Redesigning a minibinder against a transposase

The target is a transposase, or possibly one domain of it: MKTESSLIVRAPPGRQLDLLRGEAARIAKANDVNWCTDRAAIGTRFCFDNDKAKTSFARICDDNGVPYQDG

The starting design is an 80-residue minibinder: NNLLKKMIKKMKKFILKNKKKILKRLKKLADKGDKDAEDALIVVTSYLEMLDSGGEIRENEEEFYNRIMQYEPLIKKILQ

Structure prediction before any mutation:
């Protein structure tokens, strides 16, 4: 059973979320980790196998002004 | 859900079969300023990168499918 590091992105379906999925894929590949997305009650959960990838993705969200939360 | 899973699998096969043509022709239109092609290129590219990274879509597949299928008419038109 793997420990996942995740955050919930509070962005509606559309261009920005599409771009973030692409960014997550690139981050996961660069860190040689698995990742996935999941539906959360208040947005889209992005899950990574380690905290380094999650932190990198959170920086992307910050850079683009996209609200997110742990969980 | 079984019907949605079948439709998603069919879409995946269609996009992978026509990957190079879709990317090339969408890029040409986007370079000419076609806004729909710009958006379609973004969503198709992100989908292909997700598949390439080994990403696992749990319970988000319907949303992504709906995003891609918004551009199905354009994608089919450019493949004619």
């Amino acid at each position: 059973m793997k420990t996942e590091s995740s955050l919930i992105v509070r962005a509606p379906p559309g261009r920005q979320l599409d771009l973030l999925r692409g960014e997550a894929a690139r981050i996961a590949k660069a860190n040689d980790v698995n990742w996935c997305t999941d539906r959360a009650a208040i947005g889209t959960r992005f899950c990574f196998d380690n905290d380094k990838a999650k932190t990198s993705f959170a920086r992307i969200c910050d850079d683009n002004g996209v609200p997110y939360q742990d969980g | 859900n079984n019907l949605l899973k079948k439709m998603i699998k069919k879409m995946k096969k269609f996009i992978l079969k026509n990957k190079k043509k879709i990317l090339k022709r969408l890029k040409k239109l986007a370079d000419k300023g076609d806004k729909d092609a710009e958006d379609a290129l973004i969503v198709v590219t992100s989908y292909l990168e997700m598949l390439d990274s080994g990403g696992e879509i749990r319970e988000n597949e319907e949303e992504f499918y709906n995003r891609i299928m918004q551009y199905e008419p354009l994608i089919k038109k450019i493949l004619q």

The site on the target has a helical face running from R15 to K29, rich in positive charge but with the acidic D18 in its midst. The loop residues P13 and G14 precede this helix, and a strand carrying W35 through R39 lies alongside. The binder meets these surfaces with its second and third helices and the loop between them.

All structures and changes in binding described here are computed predictions, and none has been measured. Each step makes a mutation in the running best, which at first is the starting design.

We begin with R67F, in the binder's third helix, where the arginine rests against the target's G14 and forms a salt bridge with its D18. The R67F variant's predicted grip on the target is far looser than before. The model cannot place this variant with confidence, so there are no new contacts to read. Phenylalanine has no charge to offer D18, which suggests that the salt bridge matters. The binder keeps R67.

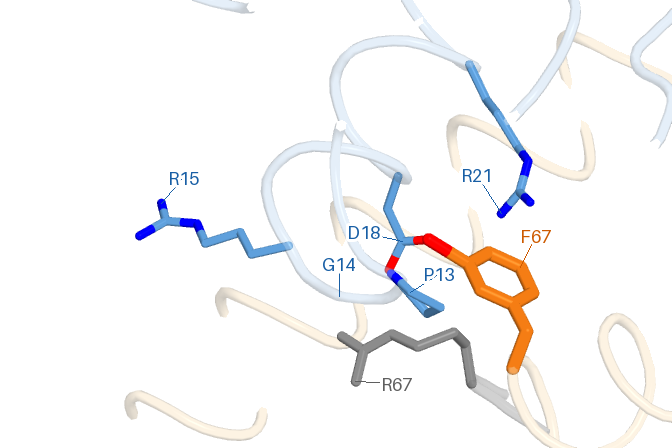
R67F beside target P13, G14, R15, D18 and R21, with the old side chain gray, the new one orange and the target's residues blue. In every panel, a dashed line is a polar contact in that particular model; the text goes by what most predictions agree on, which may be fewer bonds.

S46W changes a serine in the second helix that hydrogen-bonds to the backbone of target D18. Introduce S46W and what you get is a decline in predicted binding. The tryptophan lies against target D18 and R21, but the hydrogen bond is gone, and binder V43 and R67 no longer rest on target D18 and G14, respectively. Extra bulk probably cannot replace a small polar group this close to the target's backbone. S46 stays.

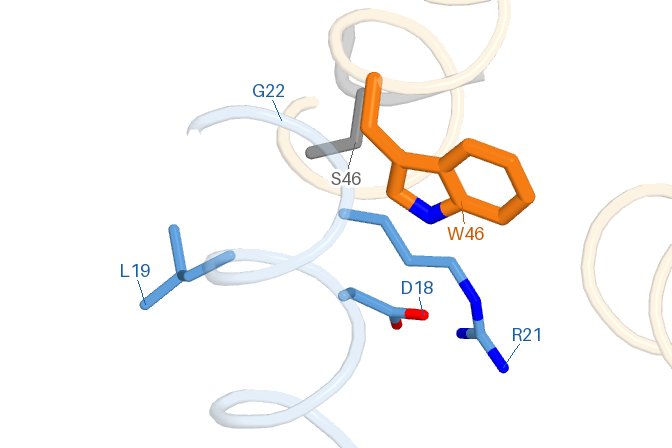
S46W with target D18, L19, R21 and G22.

E59D shortens a third-helix glutamate that sits near another negative charge, the target's D38. One would expect the E59D variant, compared with the running best, to bind the target much more tightly. The aspartate settles against target D38 and R39. Elsewhere, binder S46 gains a hydrogen bond to the backbone of target G22, binder N60 loses one to target T37, and binder E63 comes near the like-charged target D18. Since the charge is unchanged, the likely explanation is that the shorter side chain fits the strand with less repulsion. E59D is carried forward.

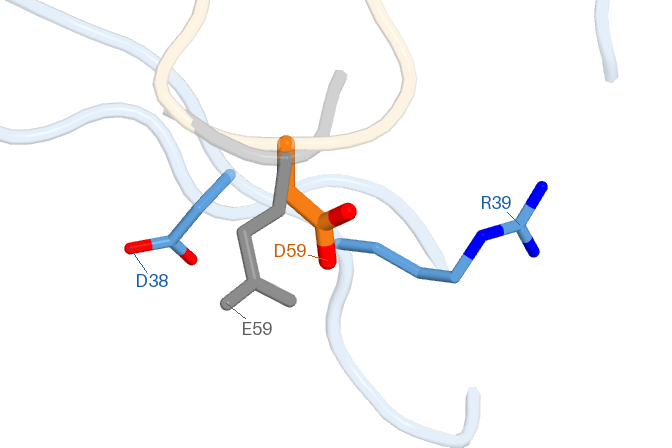
E59D with target D38 and R39.

E63Y, a turn farther along the third helix, replaces a glutamate that touches the target's P13 and pairs with its R21 while lying close to its acidic D18. Should the binder carry E63Y, its affinity for the target is predicted to rise. The tyrosine contacts target P13, L17, D18 and R21, and hydrogen-bonds to the backbones of G14 and D18 and to the D18 side chain. Other contacts shift too: binder E38 now pairs with target R15 and binder I57 meets target C36, while the hydrogen bonds from binder S46 to target G22 and from binder E56 to target T37 disappear. A neutral ring tipped with a hydroxyl plausibly fills this corner well enough, without repelling D18, to outweigh the lost salt bridge. E63Y joins the running best.

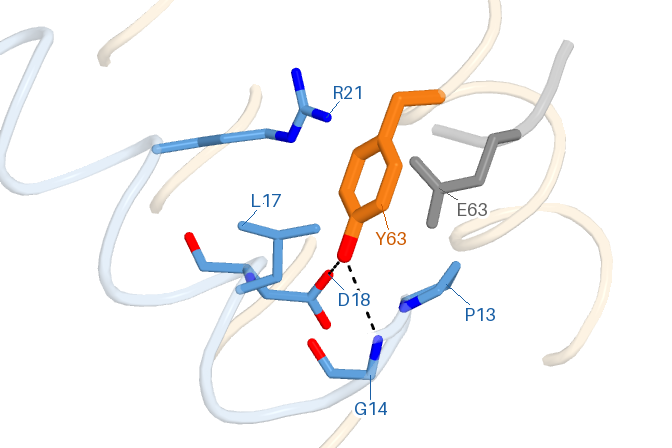
E63Y among target P13, G14, L17, D18 and R21.

N60Y alters a third-helix asparagine that hydrogen-bonds to the target's R21 and leans on its W35. In the model, this variant holds the target far more loosely than before. The tyrosine only grazes R21, and although binder M50 gains contact with that arginine, binder E38, D52 and I57 lose their packing against the target. The ring seems too large to take over the asparagine's close polar role, and N60 is retained.

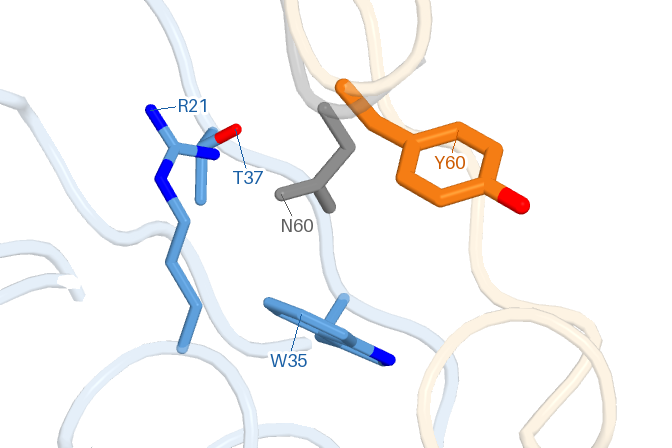
N60Y with target R21, W35 and T37.

I57S is in the binder's connecting loop, where the isoleucine touches target C36. Introducing I57S brings an improvement in computed binding. The serine keeps that contact and adds hydrogen bonds to the backbone and side chain of target T37. Binder N60 also regains its bond to T37, though binder E38 stops packing against target R15. An exposed strand offers polar groups that a hydroxyl can satisfy and a hydrocarbon cannot, which probably explains the gain. The running best is now E59D+E63Y+I57S.

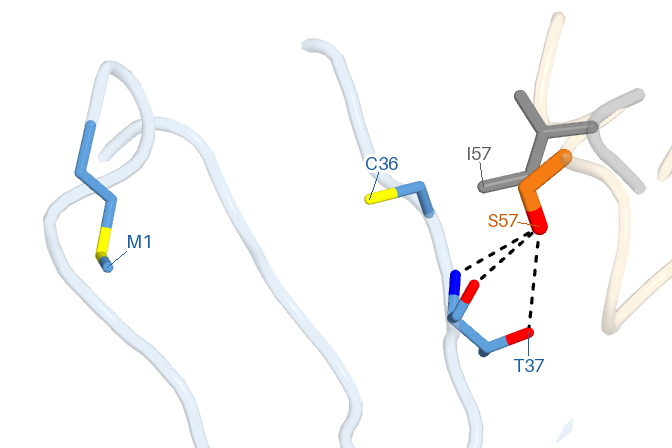
I57S with target M1, C36 and T37.

D52N removes the charge from a second-helix aspartate that lies against target K29 in a salt bridge. One would expect the D52N variant to bind about as tightly as the running best. The asparagine hardly reaches K29, so the pairing apparently contributes little, as is common for salt bridges exposed to water. The mutation is not adopted.

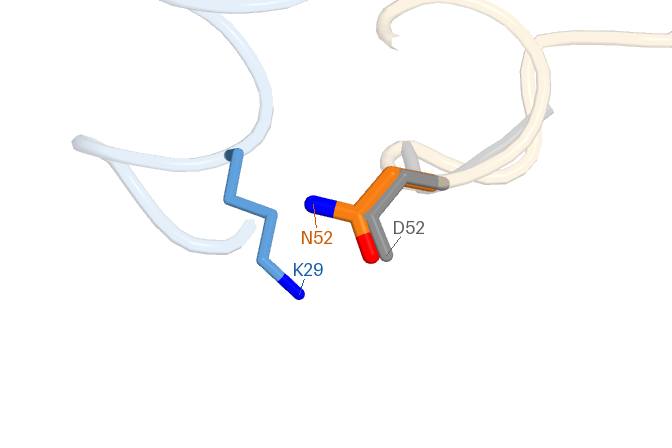
D52N beside target K29.

E49W puts a large aromatic group in the second helix, where the glutamate lies along target R26 and pairs with its charge. Should the binder carry E49W, its predicted affinity will hold roughly steady. The tryptophan covers target G22 and R26, while binder D52 trades its packing against target K29 for a backbone hydrogen bond. The added surface contact may offset the lost salt bridge. The running best keeps E49.

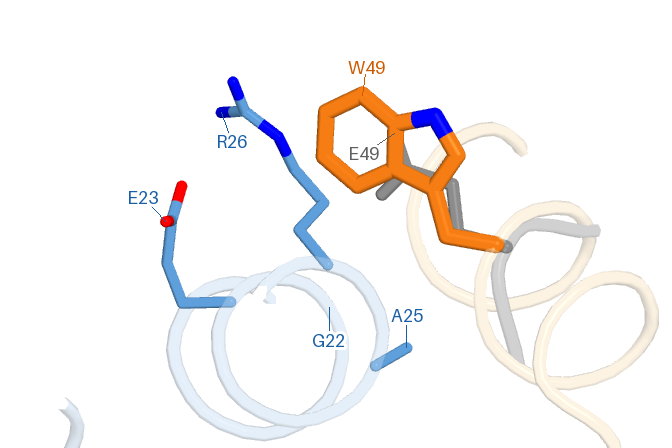
E49W with target G22, E23, A25 and R26.

I42L reshapes a hydrophobic side chain in the second helix that sits against target R15 and L19. The I42L variant's modelled grip is no appreciably tighter or looser one than before. Leucine keeps those neighbours and also reaches target D18, while binder E38 loses its salt bridge to R15. Either branching pattern seems able to cover this patch, and I42 remains.

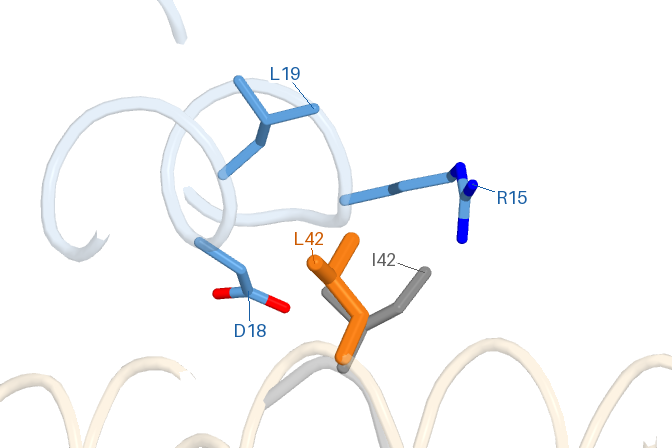
I42L with target R15, D18 and L19.

N60T returns to the binder's asparagine, which by now hydrogen-bonds to target R21 and T37 and nestles against target W35 and T37. Introduce N60T and predicted binding declines. The threonine keeps only a contact with T37, without hydrogen bonds, and binder S57 loses its hold on target C36 and T37. With both a larger and a shorter replacement faring worse, asparagine's reach and amide group look well matched to the space between the target's helix and strand. N60 stays.

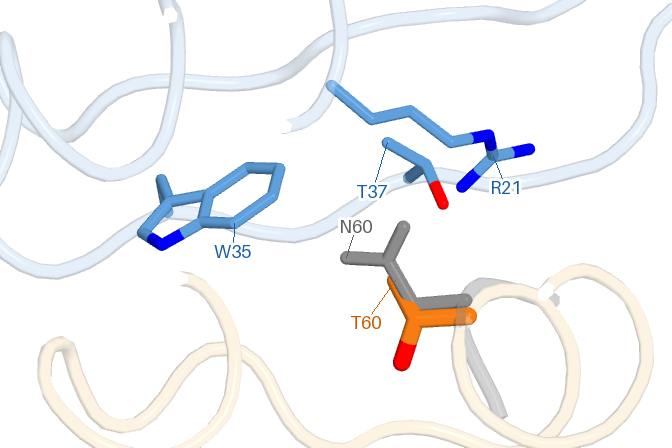
N60T with target R21, W35 and T37.

S46P replaces the second-helix serine, still hydrogen-bonded to the backbone of target D18. Compared with the running best, the S46P variant is expected to bind more weakly. Proline touches target D18 and G22 but cannot donate a hydrogen bond, and binder D52 loses its packing against target K29. Proline may also strain the helix, though the missing hydroxyl is a likely cause that it shares with tryptophan. The serine is kept.

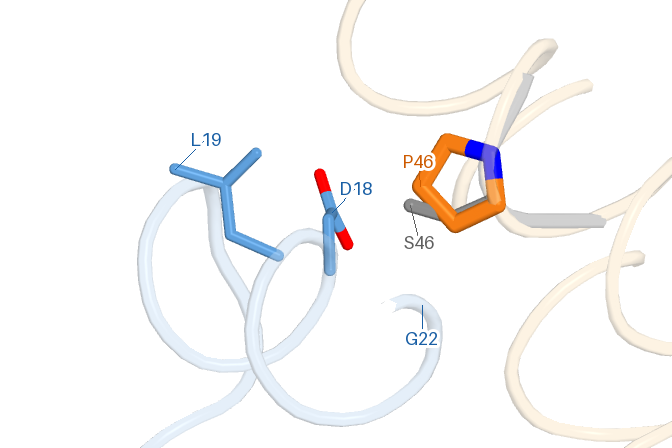
S46P with target D18, L19 and G22.

S57D adds a charge to the binder's loop, where the serine touches target C36 and hydrogen-bonds to target T37. With S57D, the computed affinity stays about level. The aspartate lies against both residues and keeps the bond to the T37 backbone, although the side-chain bond goes, as does a backbone bond from binder N60 to T37. A small polar residue that can engage the strand's backbone may be enough here. The running best retains S57.

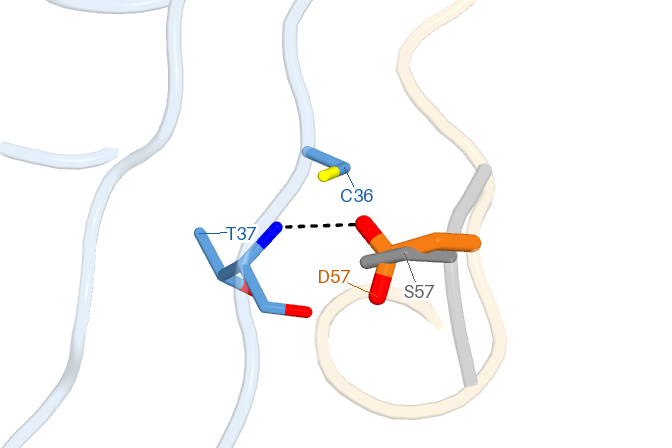
S57D with target C36 and T37.

D59P changes an aspartate near the start of the third helix. In the running best it forms a salt bridge with target R21, hydrogen-bonds to target T37, and lies against target T37 and D38. The D59P variant's predicted grip is looser than before. Proline still touches T37 and D38 but makes neither polar interaction, and binder S57 comes away from the strand. Simply occupying the space appears insufficient, and the mutation is dropped.

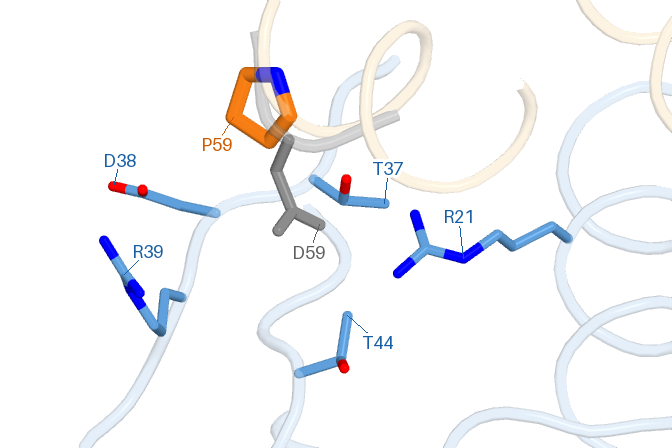
D59P with target R21, T37, D38, R39 and T44.

D59R reverses the charge of that same aspartate, the partner of target R21 and T37. Introduce D59R and what you get is weaker modelled binding. The arginine rests on target T37 and D38, but it forfeits the salt bridge and brings its positive charge near target R39. Binder S57 also loses its hydrogen bonds to T37. Together with the results for glutamate and proline, this suggests that the position needs both a short side chain and a negative charge. D59 remains.

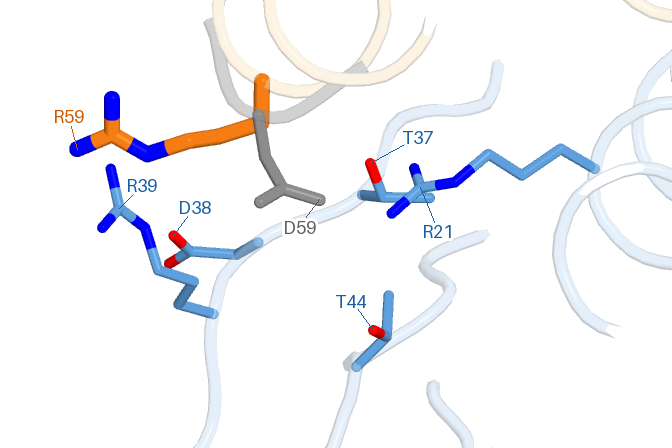
D59R with target R21, T37, D38, R39 and T44.

E49R reverses a charge in the second helix, at the glutamate paired with target R26. One would expect the E49R variant to bind much as the running best does. The arginine sits near the like-charged R26, but it touches target G22 and finds a new salt bridge with target E23. Having both charges nearby on the target probably lets one pairing substitute for the other. The running best is unchanged.

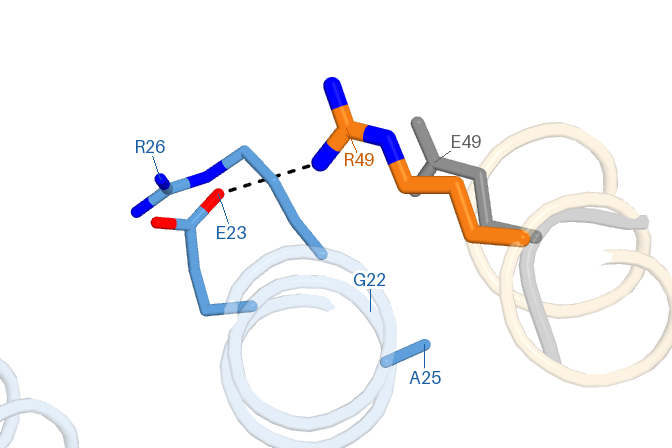
E49R with target G22, E23, A25 and R26.

E49D shortens the same glutamate opposite target R26. Should the binder carry E49D, its affinity is predicted to stay about the same. The aspartate preserves both the contact and the salt bridge with R26, perhaps because the long, flexible arginine can adjust to either length. E49 is left in place.

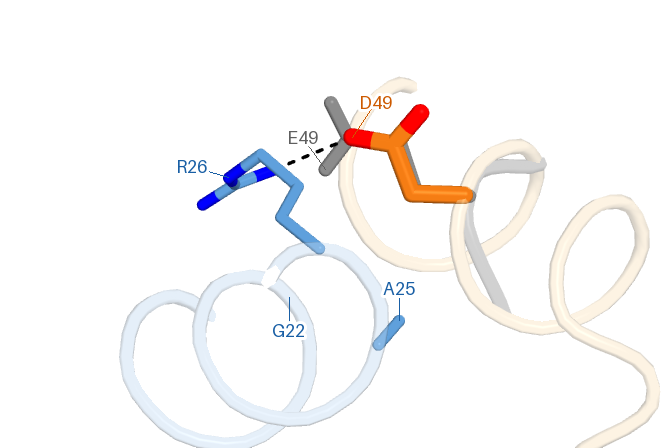
E49D with target G22, A25 and R26.

The best design overall is E59D+E63Y+I57S, which is predicted to bind far better than the starting design and has a confidently modelled interface.

Its sequence is: NNLLKKMIKKMKKFILKNKKKILKRLKKLADKGDKDAEDALIVVTSYLEMLDSGGESRDNEEYFYNRIMQYEPLIKKILQ

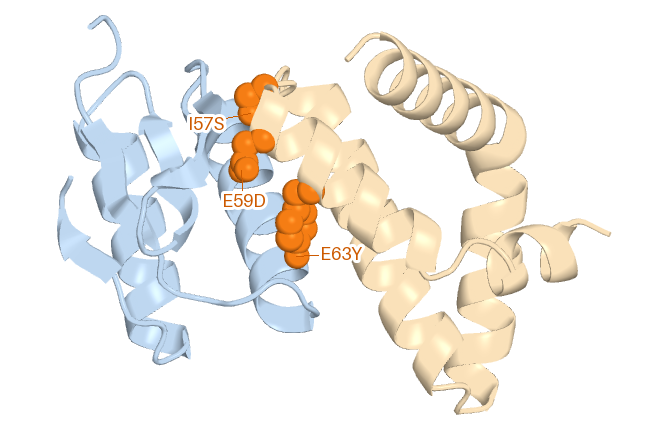
The whole final complex, with the target pale blue, the binder pale orange and the side chains changed by E59D+E63Y+I57S as orange spheres.

The predictions favor a binder whose third helix and preceding loop closely match the target around D18, R21 and T37. On the binder, that means an arginine at 67 to pair with target D18, a tyrosine at 63 to fill the corner by target P13 and L17 and make hydrogen bonds there, an asparagine at 60 to link target R21 and T37, and a short acid at 59 to engage those same residues. Binder position 57 suits a small polar side chain, serine or aspartate, that can bond to the strand's backbone.

In the binder's second helix, the predictions favor serine at 46, against the backbone of target D18. The other positions tried there are more forgiving: 42 accepts isoleucine or leucine, 52 can lose its charge, and 49 tolerates acidic, basic and aromatic side chains, so a visible salt bridge is not always an important one. The changes to avoid are bulky rings at binder positions 46, 60 and 67, proline at 46 or 59, threonine at 60, and a longer or positively charged side chain at 59.